User: A glycine, with no side chain at all, lies among the bulky hydrophobic residues of this binding site. The target is an AraC family transcriptional regulator N-terminal domain-containing protein from Pseudoalteromonas phenolica, and the binder is a 73-residue minibinder.

Target: MRFDLQARHQHIDKLVENKLSFDSDDAKLSIYDTYESGFNVPLSSGNVLFCGMLQGKKVMHVETCDYHHDFLPNESFVLAPNQTVHIDFPDASKPTPTTCLAIEISTEKLTDIAQRLNI

Starting binder: QKIISKEFKKYFKILLKFLKKPKINKVKFIKDEKKQKESYILVFYFVLEKAKDNGVDKEEYEEFEKKLKELKN

Folding the sequences together gives this model.
């Protein structure tokens, strides 16, 4: 993935899961960067959340089962509304941050699409 | 539809390129396989609609439409 990651260093509020978000009327598009090791960091959303891994490594834990999964570049996941996962960042650093791109989509919009698709 | 920021469009194009890759490994965190698959279909369809609204050219969203059809199978 060749993305311009360096411009985002001007907006660091926190070193673990620093979030930079851009809104539209039905979605929030976010870039998450992690610049230091972290453990057991929670992730959830009130909306469906899609995440695509761009750089680095996460270790993902699903509390409802003893499932641990490495989350690596070019992989993706979807979370249901209010589903919680916990994340470890074993290898994150400032020169090589762990970075993902996420989109949260309003439940109203996805319900509308589901009806149109008859699913 | 209100004005979408230049930054949203920039990162949205990165998302579109990510989703068009020939093979995206899907990590399953939704235990119900039908619900997992439907959630991906809904996200992909949303991205397709947003691409059309954001002036992505016809060739780019047609390639994405092919990806969406593959996902349904």

How do they fit together?

Model: That glycine is the target's G52, on a strand near F50 and L54. The binder's first helix lies against these strands, a loop follows the target's strand around S76, and the second helix reaches the target's helical residues K109 to L117. All structures here are computed, and every verdict on binding comes from a prediction of the interface, not a measurement.

User: What does I4N/Y61I do to the starting binder?

Model: It gives a predicted gain and becomes the best design so far. Neither position 4, in a loop, nor 61, in helix 3, touches the target steadily before or after. Binder Q1 picks up target F22 while binder L15 leaves target L101, but the contacts offer no clear explanation, and neither mutation can be credited alone.

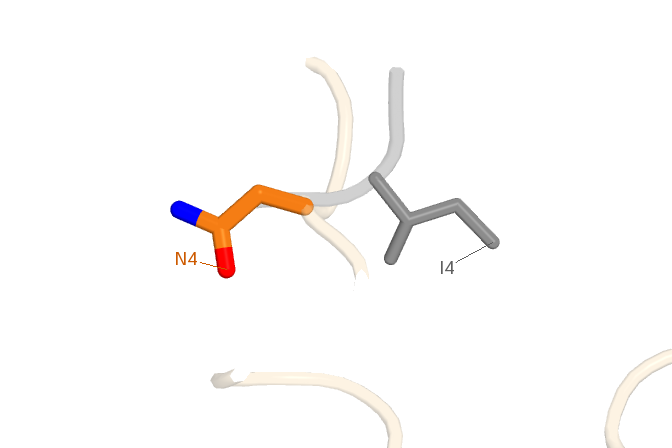
I4N is shown with the old binder laid onto the new pose, the old side chain gray and the new orange; target residues, blue in these close-ups, are too distant to appear. In every panel, a dashed line is a polar contact in that particular model; the discussion ignores those that don't recur across predictions.

User: With those carried forward, what about F18H in helix 1?

Model: Predicted affinity is far lower. Phenylalanine rests on target G52, M53, L54 and N74 to S76. Histidine hydrogen-bonds to the backbone of M53 and E75 and touches F50, but stops packing on L54, E75 and S76. The space over the glycine probably suits a flat, nonpolar ring, and the new bonds may not repay burying a polar one.

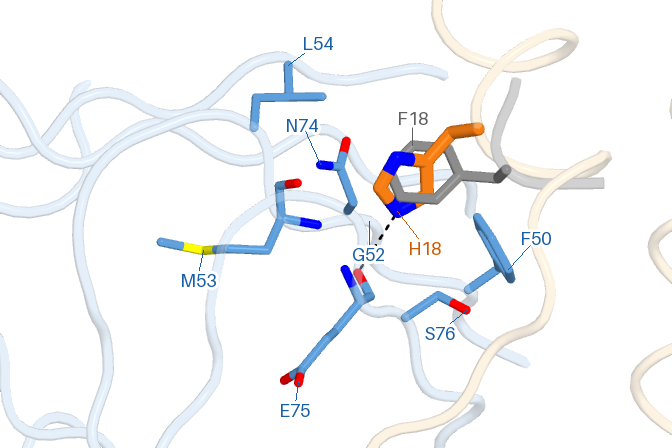
F18H is shown with target F50, G52, M53, L54 and N74 to S76.

User: And Q1N, at the binder's N-terminus?

Model: Predicted binding is about the same. The shorter amide loses its packing on target F22 but keeps the backbone hydrogen bond to target D23, which needs no particular side chain.

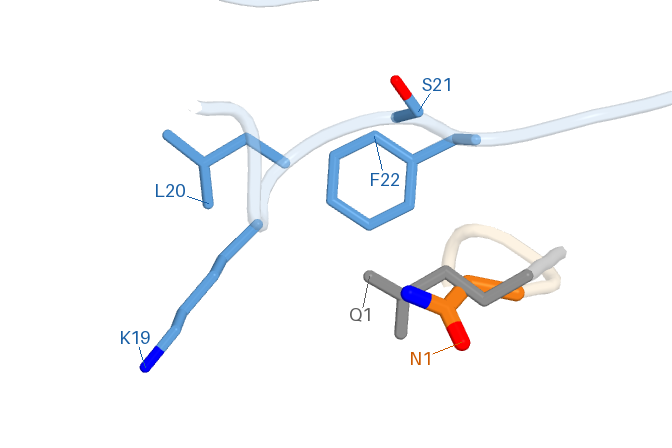
Q1N appears beside target K19 to F22.

User: How does F18Y/L42Y fare?

Model: This variant is a much poorer predicted binder. Y18 keeps most of the phenylalanine's contacts, but hydrogen-bonds to the backbone of target M53 instead of packing on it. In helix 2, Y42 keeps target L110 and A114 and loses I113. Binder N25 also loses hydrogen bonds to target D70 and E75. A polar group at 18 may again be costly, though the two mutations cannot be separated.

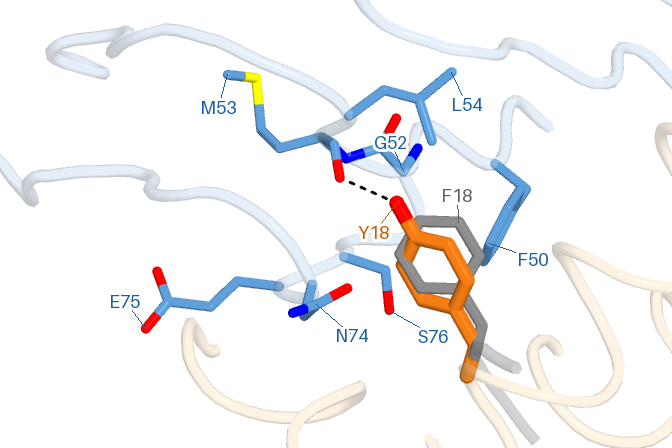
F18Y is drawn among target F50, G52, M53, L54 and N74 to S76.

User: What happens with E49N in helix 2?

Model: The prediction hardly moves. Glutamate forms salt bridges with target K109 and R116, whereas neutral asparagine only grazes I113. Those bridges seem to add little, perhaps because water competes for the charges.

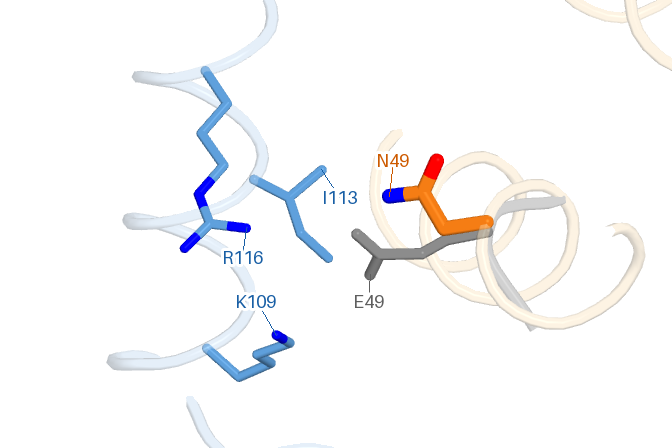
E49N is shown with target K109, I113 and R116.

User: And K72R in helix 3?

Model: There is no real predicted change. Lysine leans on target I119, while arginine, also long and positive, just brushes L117 and I119. This contact looks peripheral.

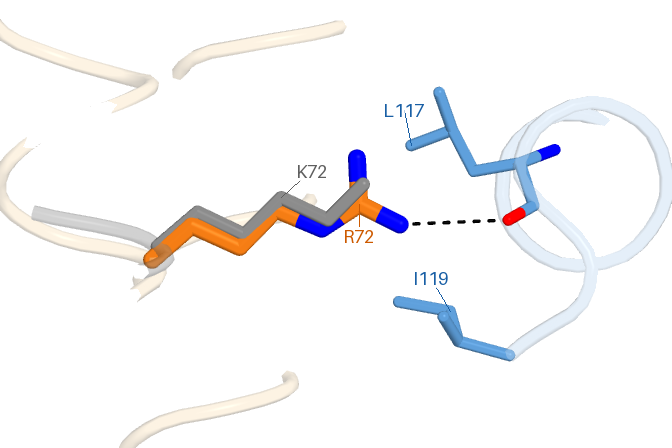
K72R appears near target L117 and I119.

User: What about Y11V/Y45I, one mutation in each of the first two helices?

Model: Predicted affinity holds level. At 11, valine keeps target L29 and L101, loses F22 and I31, and adds F3, while binder L15 regains L101. At 45, isoleucine keeps target L117 and adds I113. Smaller hydrophobic side chains appear adequate here, at least as a pair.

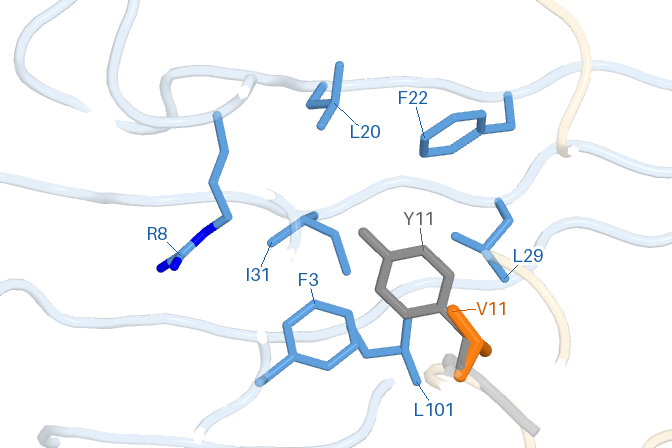
Y11V is drawn with target residues including F3, F22, L29, I31 and L101.

User: What comes of Q1G/F46Y?

Model: Neither a predicted gain nor a loss. Glycine gives up target F22 but retains the backbone bond to D23. Y46, in helix 2, preserves the ring's packing on target A27, I105, K109 and I113 and adds hydrogen bonds to S24 and D26. Those polar neighbors probably accommodate the hydroxyl, with no evident net benefit.

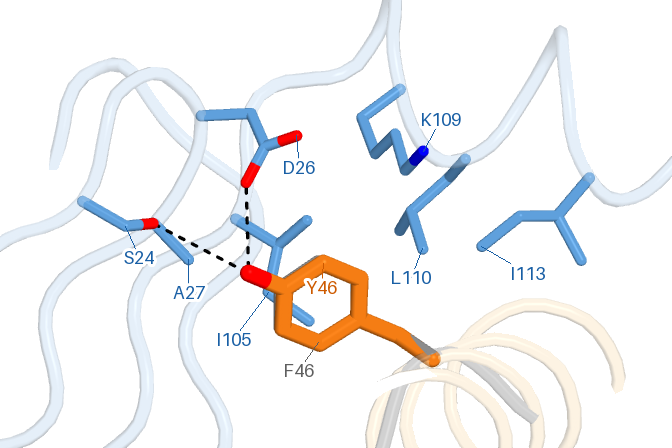
F46Y is shown with target residues including S24, D26, A27, I105, K109 and I113.

User: And Y45R on its own?

Model: It is a comparable predicted binder. Arginine keeps the tyrosine's contact with target L117 and adds I113. Its aliphatic stem can presumably cover them while the charge stays in water.

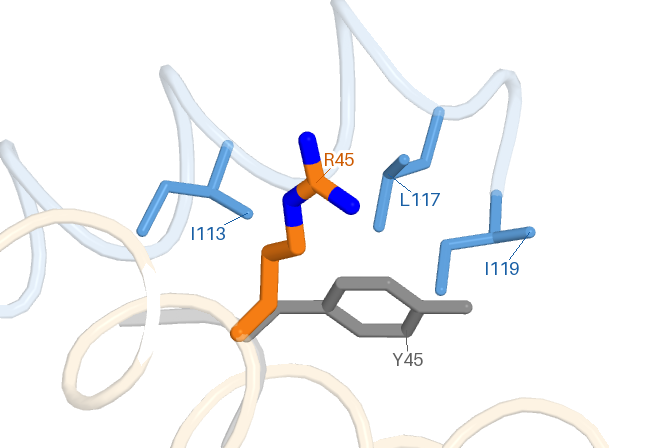
Y45R lies beside target I113, L117 and I119.

User: What does L42R do?

Model: Predicted binding stays much as it is. Leucine packs on target L110, I113 and A114. Arginine keeps only A114, but reaches I119 and hydrogen-bonds to its backbone, which may offset the lost packing. This tolerance hints that position 18 drives the predicted loss in F18Y/L42Y, although arginine is more flexible than tyrosine.

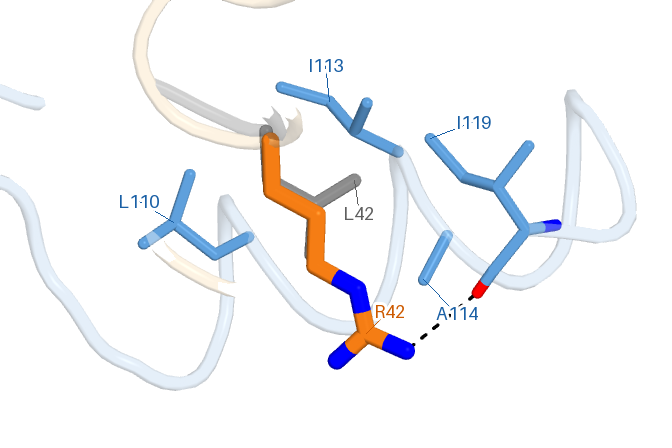
L42R is drawn with target L110, I113, A114 and I119.

User: How about K28D/F29L, in the loop between helices 1 and 2?

Model: The pair leaves predicted affinity essentially unchanged. Lysine packs on target Y67, whereas aspartate only skims V78 to A80 and Q83. Phenylalanine contacts target V62, L79, Q83 and V85, and leucine has no steady partner. That ring seems dispensable, unless the aspartate masks its loss.

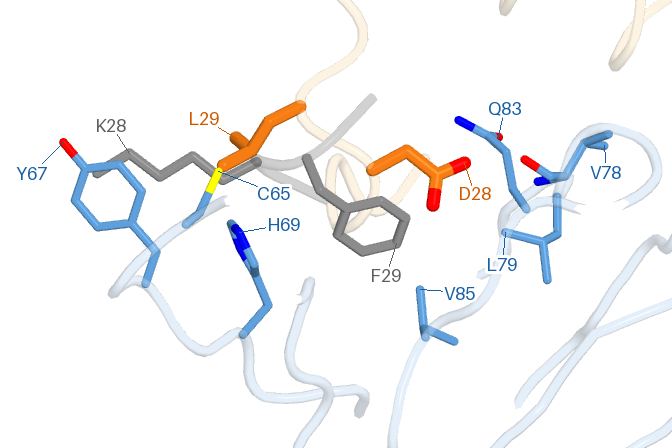
K28D and F29L are shown with target residues including Y67, V78, L79, Q83 and V85.

User: And I3L, in the N-terminal loop?

Model: The two designs are about equal as predicted binders. Both isomers pack on target F22, so the exact branching seems unimportant.

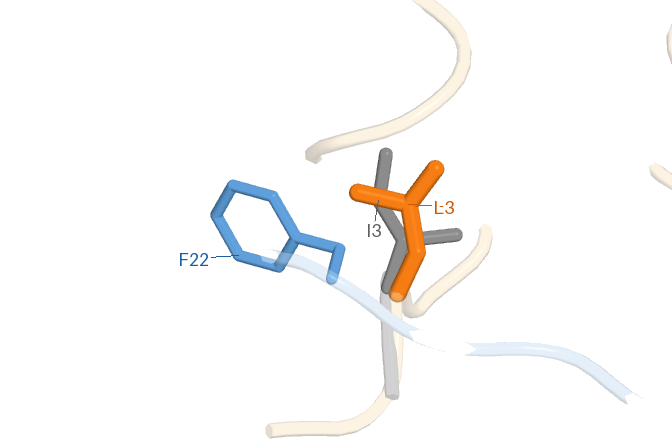
I3L appears next to target F22.

User: What about S39D in helix 2?

Model: It makes little predicted difference. Serine barely reaches target V78, and aspartate only brushes V48 and V78. The charge probably escapes burial against these valines.

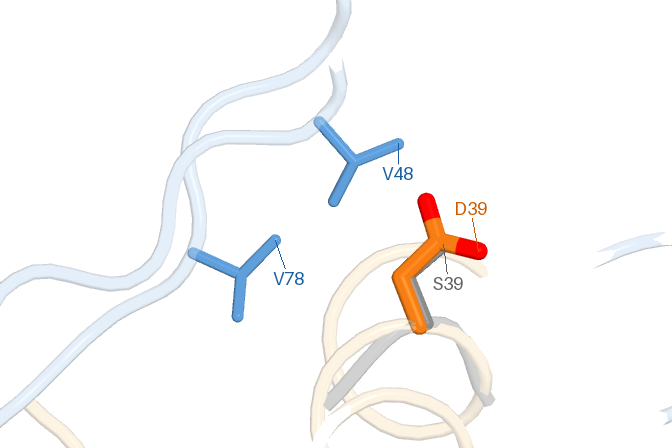
S39D is drawn near target V48 and V78.

User: How does I24D/Y40L turn out?

Model: It brings a large predicted loss. Y40, in helix 2, packs on target F50, S76, F77 and V78 and hydrogen-bonds to S76, while leucine keeps only F50 and V78. In the loop, I24 grazes target S76 and aspartate has no steady contact. Binder K23 and N25 also lose backbone bonds to target S76 and D70, respectively. Either mutation could be loosening the loop's hold on the target.

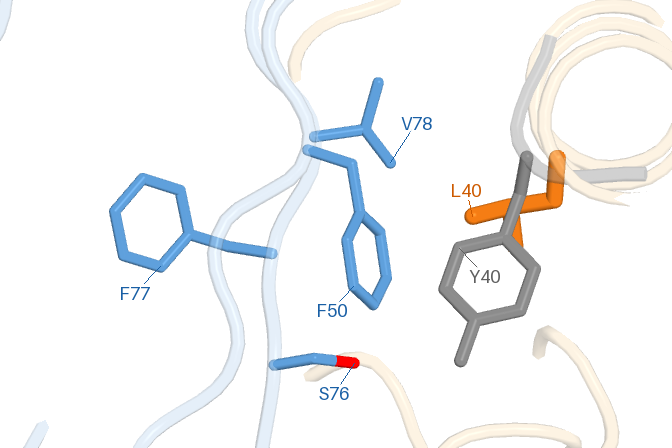
Y40L is shown with target F50, S76, F77 and V78.

User: And K17R in helix 1?

Model: No appreciable predicted change follows. Lysine packs on target M1 and arginine scarcely meets it, suggesting that the target's N-terminus contributes little.

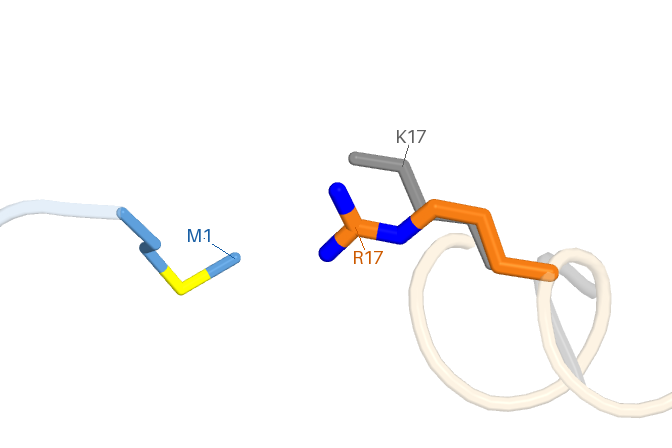
K17R appears beside target M1.

User: What does Y45W do?

Model: Predicted affinity is similar again. Tryptophan keeps target L117 and adds I113, as isoleucine and arginine do. Such different side chains faring alike suggests a permissive edge position.

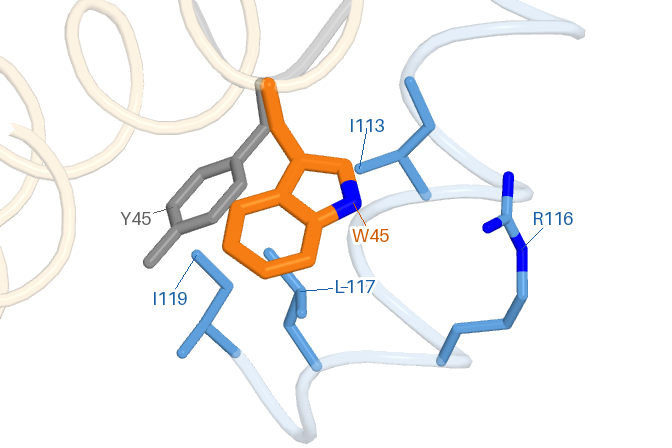
Y45W is drawn with target I113, R116, L117 and I119.

User: And Q1R/E49D?

Model: This variant is on a par in predicted binding. Arginine retains both the packing on target F22 and the backbone bond to D23. The shorter aspartate bridges to target R116 but no longer K109. As with E49N, losing a salt bridge there seems to cost little.

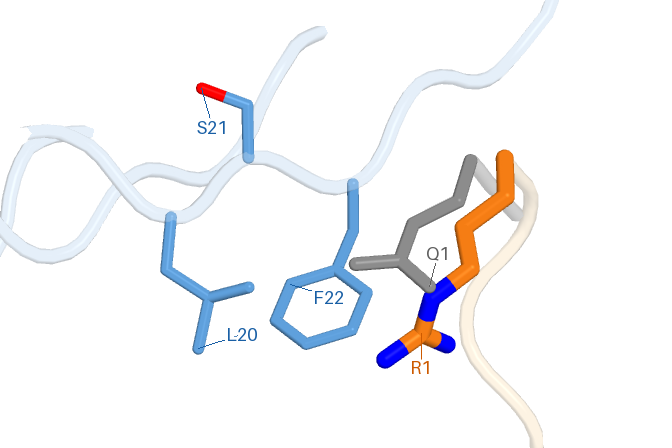
Q1R is shown by target L20, S21 and F22.

User: What about K28S in the loop?

Model: It is a better predicted binder and becomes the best design so far, retaining I4N/Y61I. Serine exchanges the lysine's packing on target Y67 for a hydrogen bond to the backbone of V78. Binder I30 and Q36 gain target V62 and A80, while binder F29 loses V62 and V85, and Y40 loses F77. A small hydroxyl probably helps fasten the loop to the strand, through a bond that the earlier aspartate does not form.

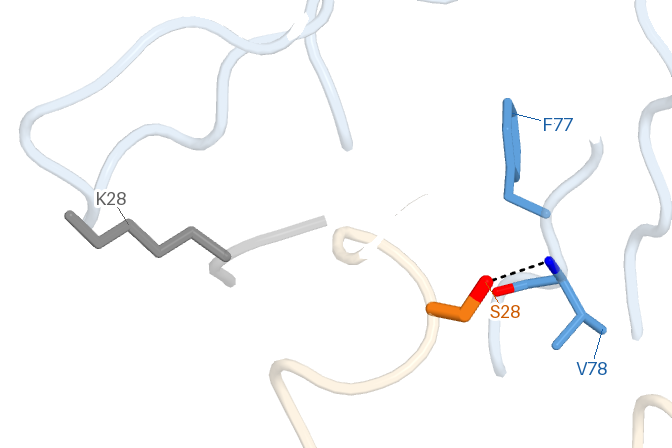
K28S is shown with target F77 and V78, the old binder laid onto the new pose.

User: On that design, what does K23E do?

Model: Predicted affinity is lower, so the lysine stays. This loop residue still packs on target E75 and keeps its backbone bond to S76, but now sets one negative charge beside another. Repulsion is the likely cause, though binder Q36, L42 and Y45 also lose some packing.

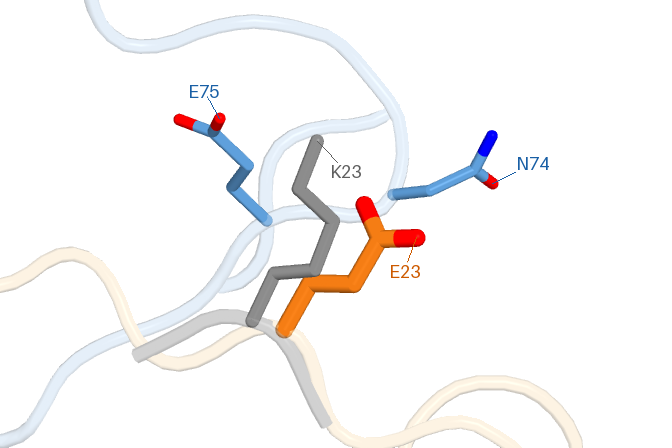
K23E is drawn beside target N74 and E75.

User: Which design is best overall, and what does this target want?

Model: It is I4N/K28S/Y61I, a far better predicted binder than the start, with a confidently modelled interface.

Final binder: QKINSKEFKKYFKILLKFLKKPKINKVSFIKDEKKQKESYILVFYFVLEKAKDNGVDKEEIEEFEKKLKELKN

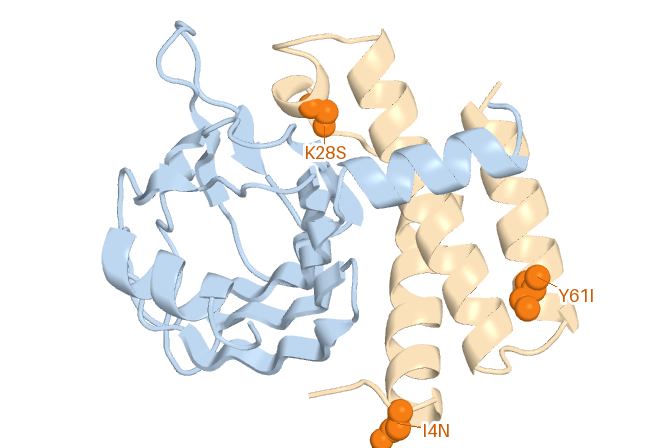
The final complex has the target in pale blue, the binder in pale orange and the mutated side chains as orange spheres.

The predictions favor a nonpolar ring at binder position 18, with phenylalanine over target G52. They also favor a loop held against the target's strand: K23 and N25 bond to S76 through their backbones, and S28 bonds to the backbone of V78. Keeping binder I24 and Y40, whose hydroxyl also meets target S76, looks prudent, though they are only changed together.

Binder L15 and V43 supply hydrophobic packing around target F50 but are never varied, and an aromatic ring at 46 covers target I105 and I113. Binder positions 1, 45 and 49 accept varied side chains, and the benefit of I4N/Y61I remains unexplained. The predictions argue against a polar ring at 18, the I24D/Y40L combination, and a negative charge at 23 beside target E75.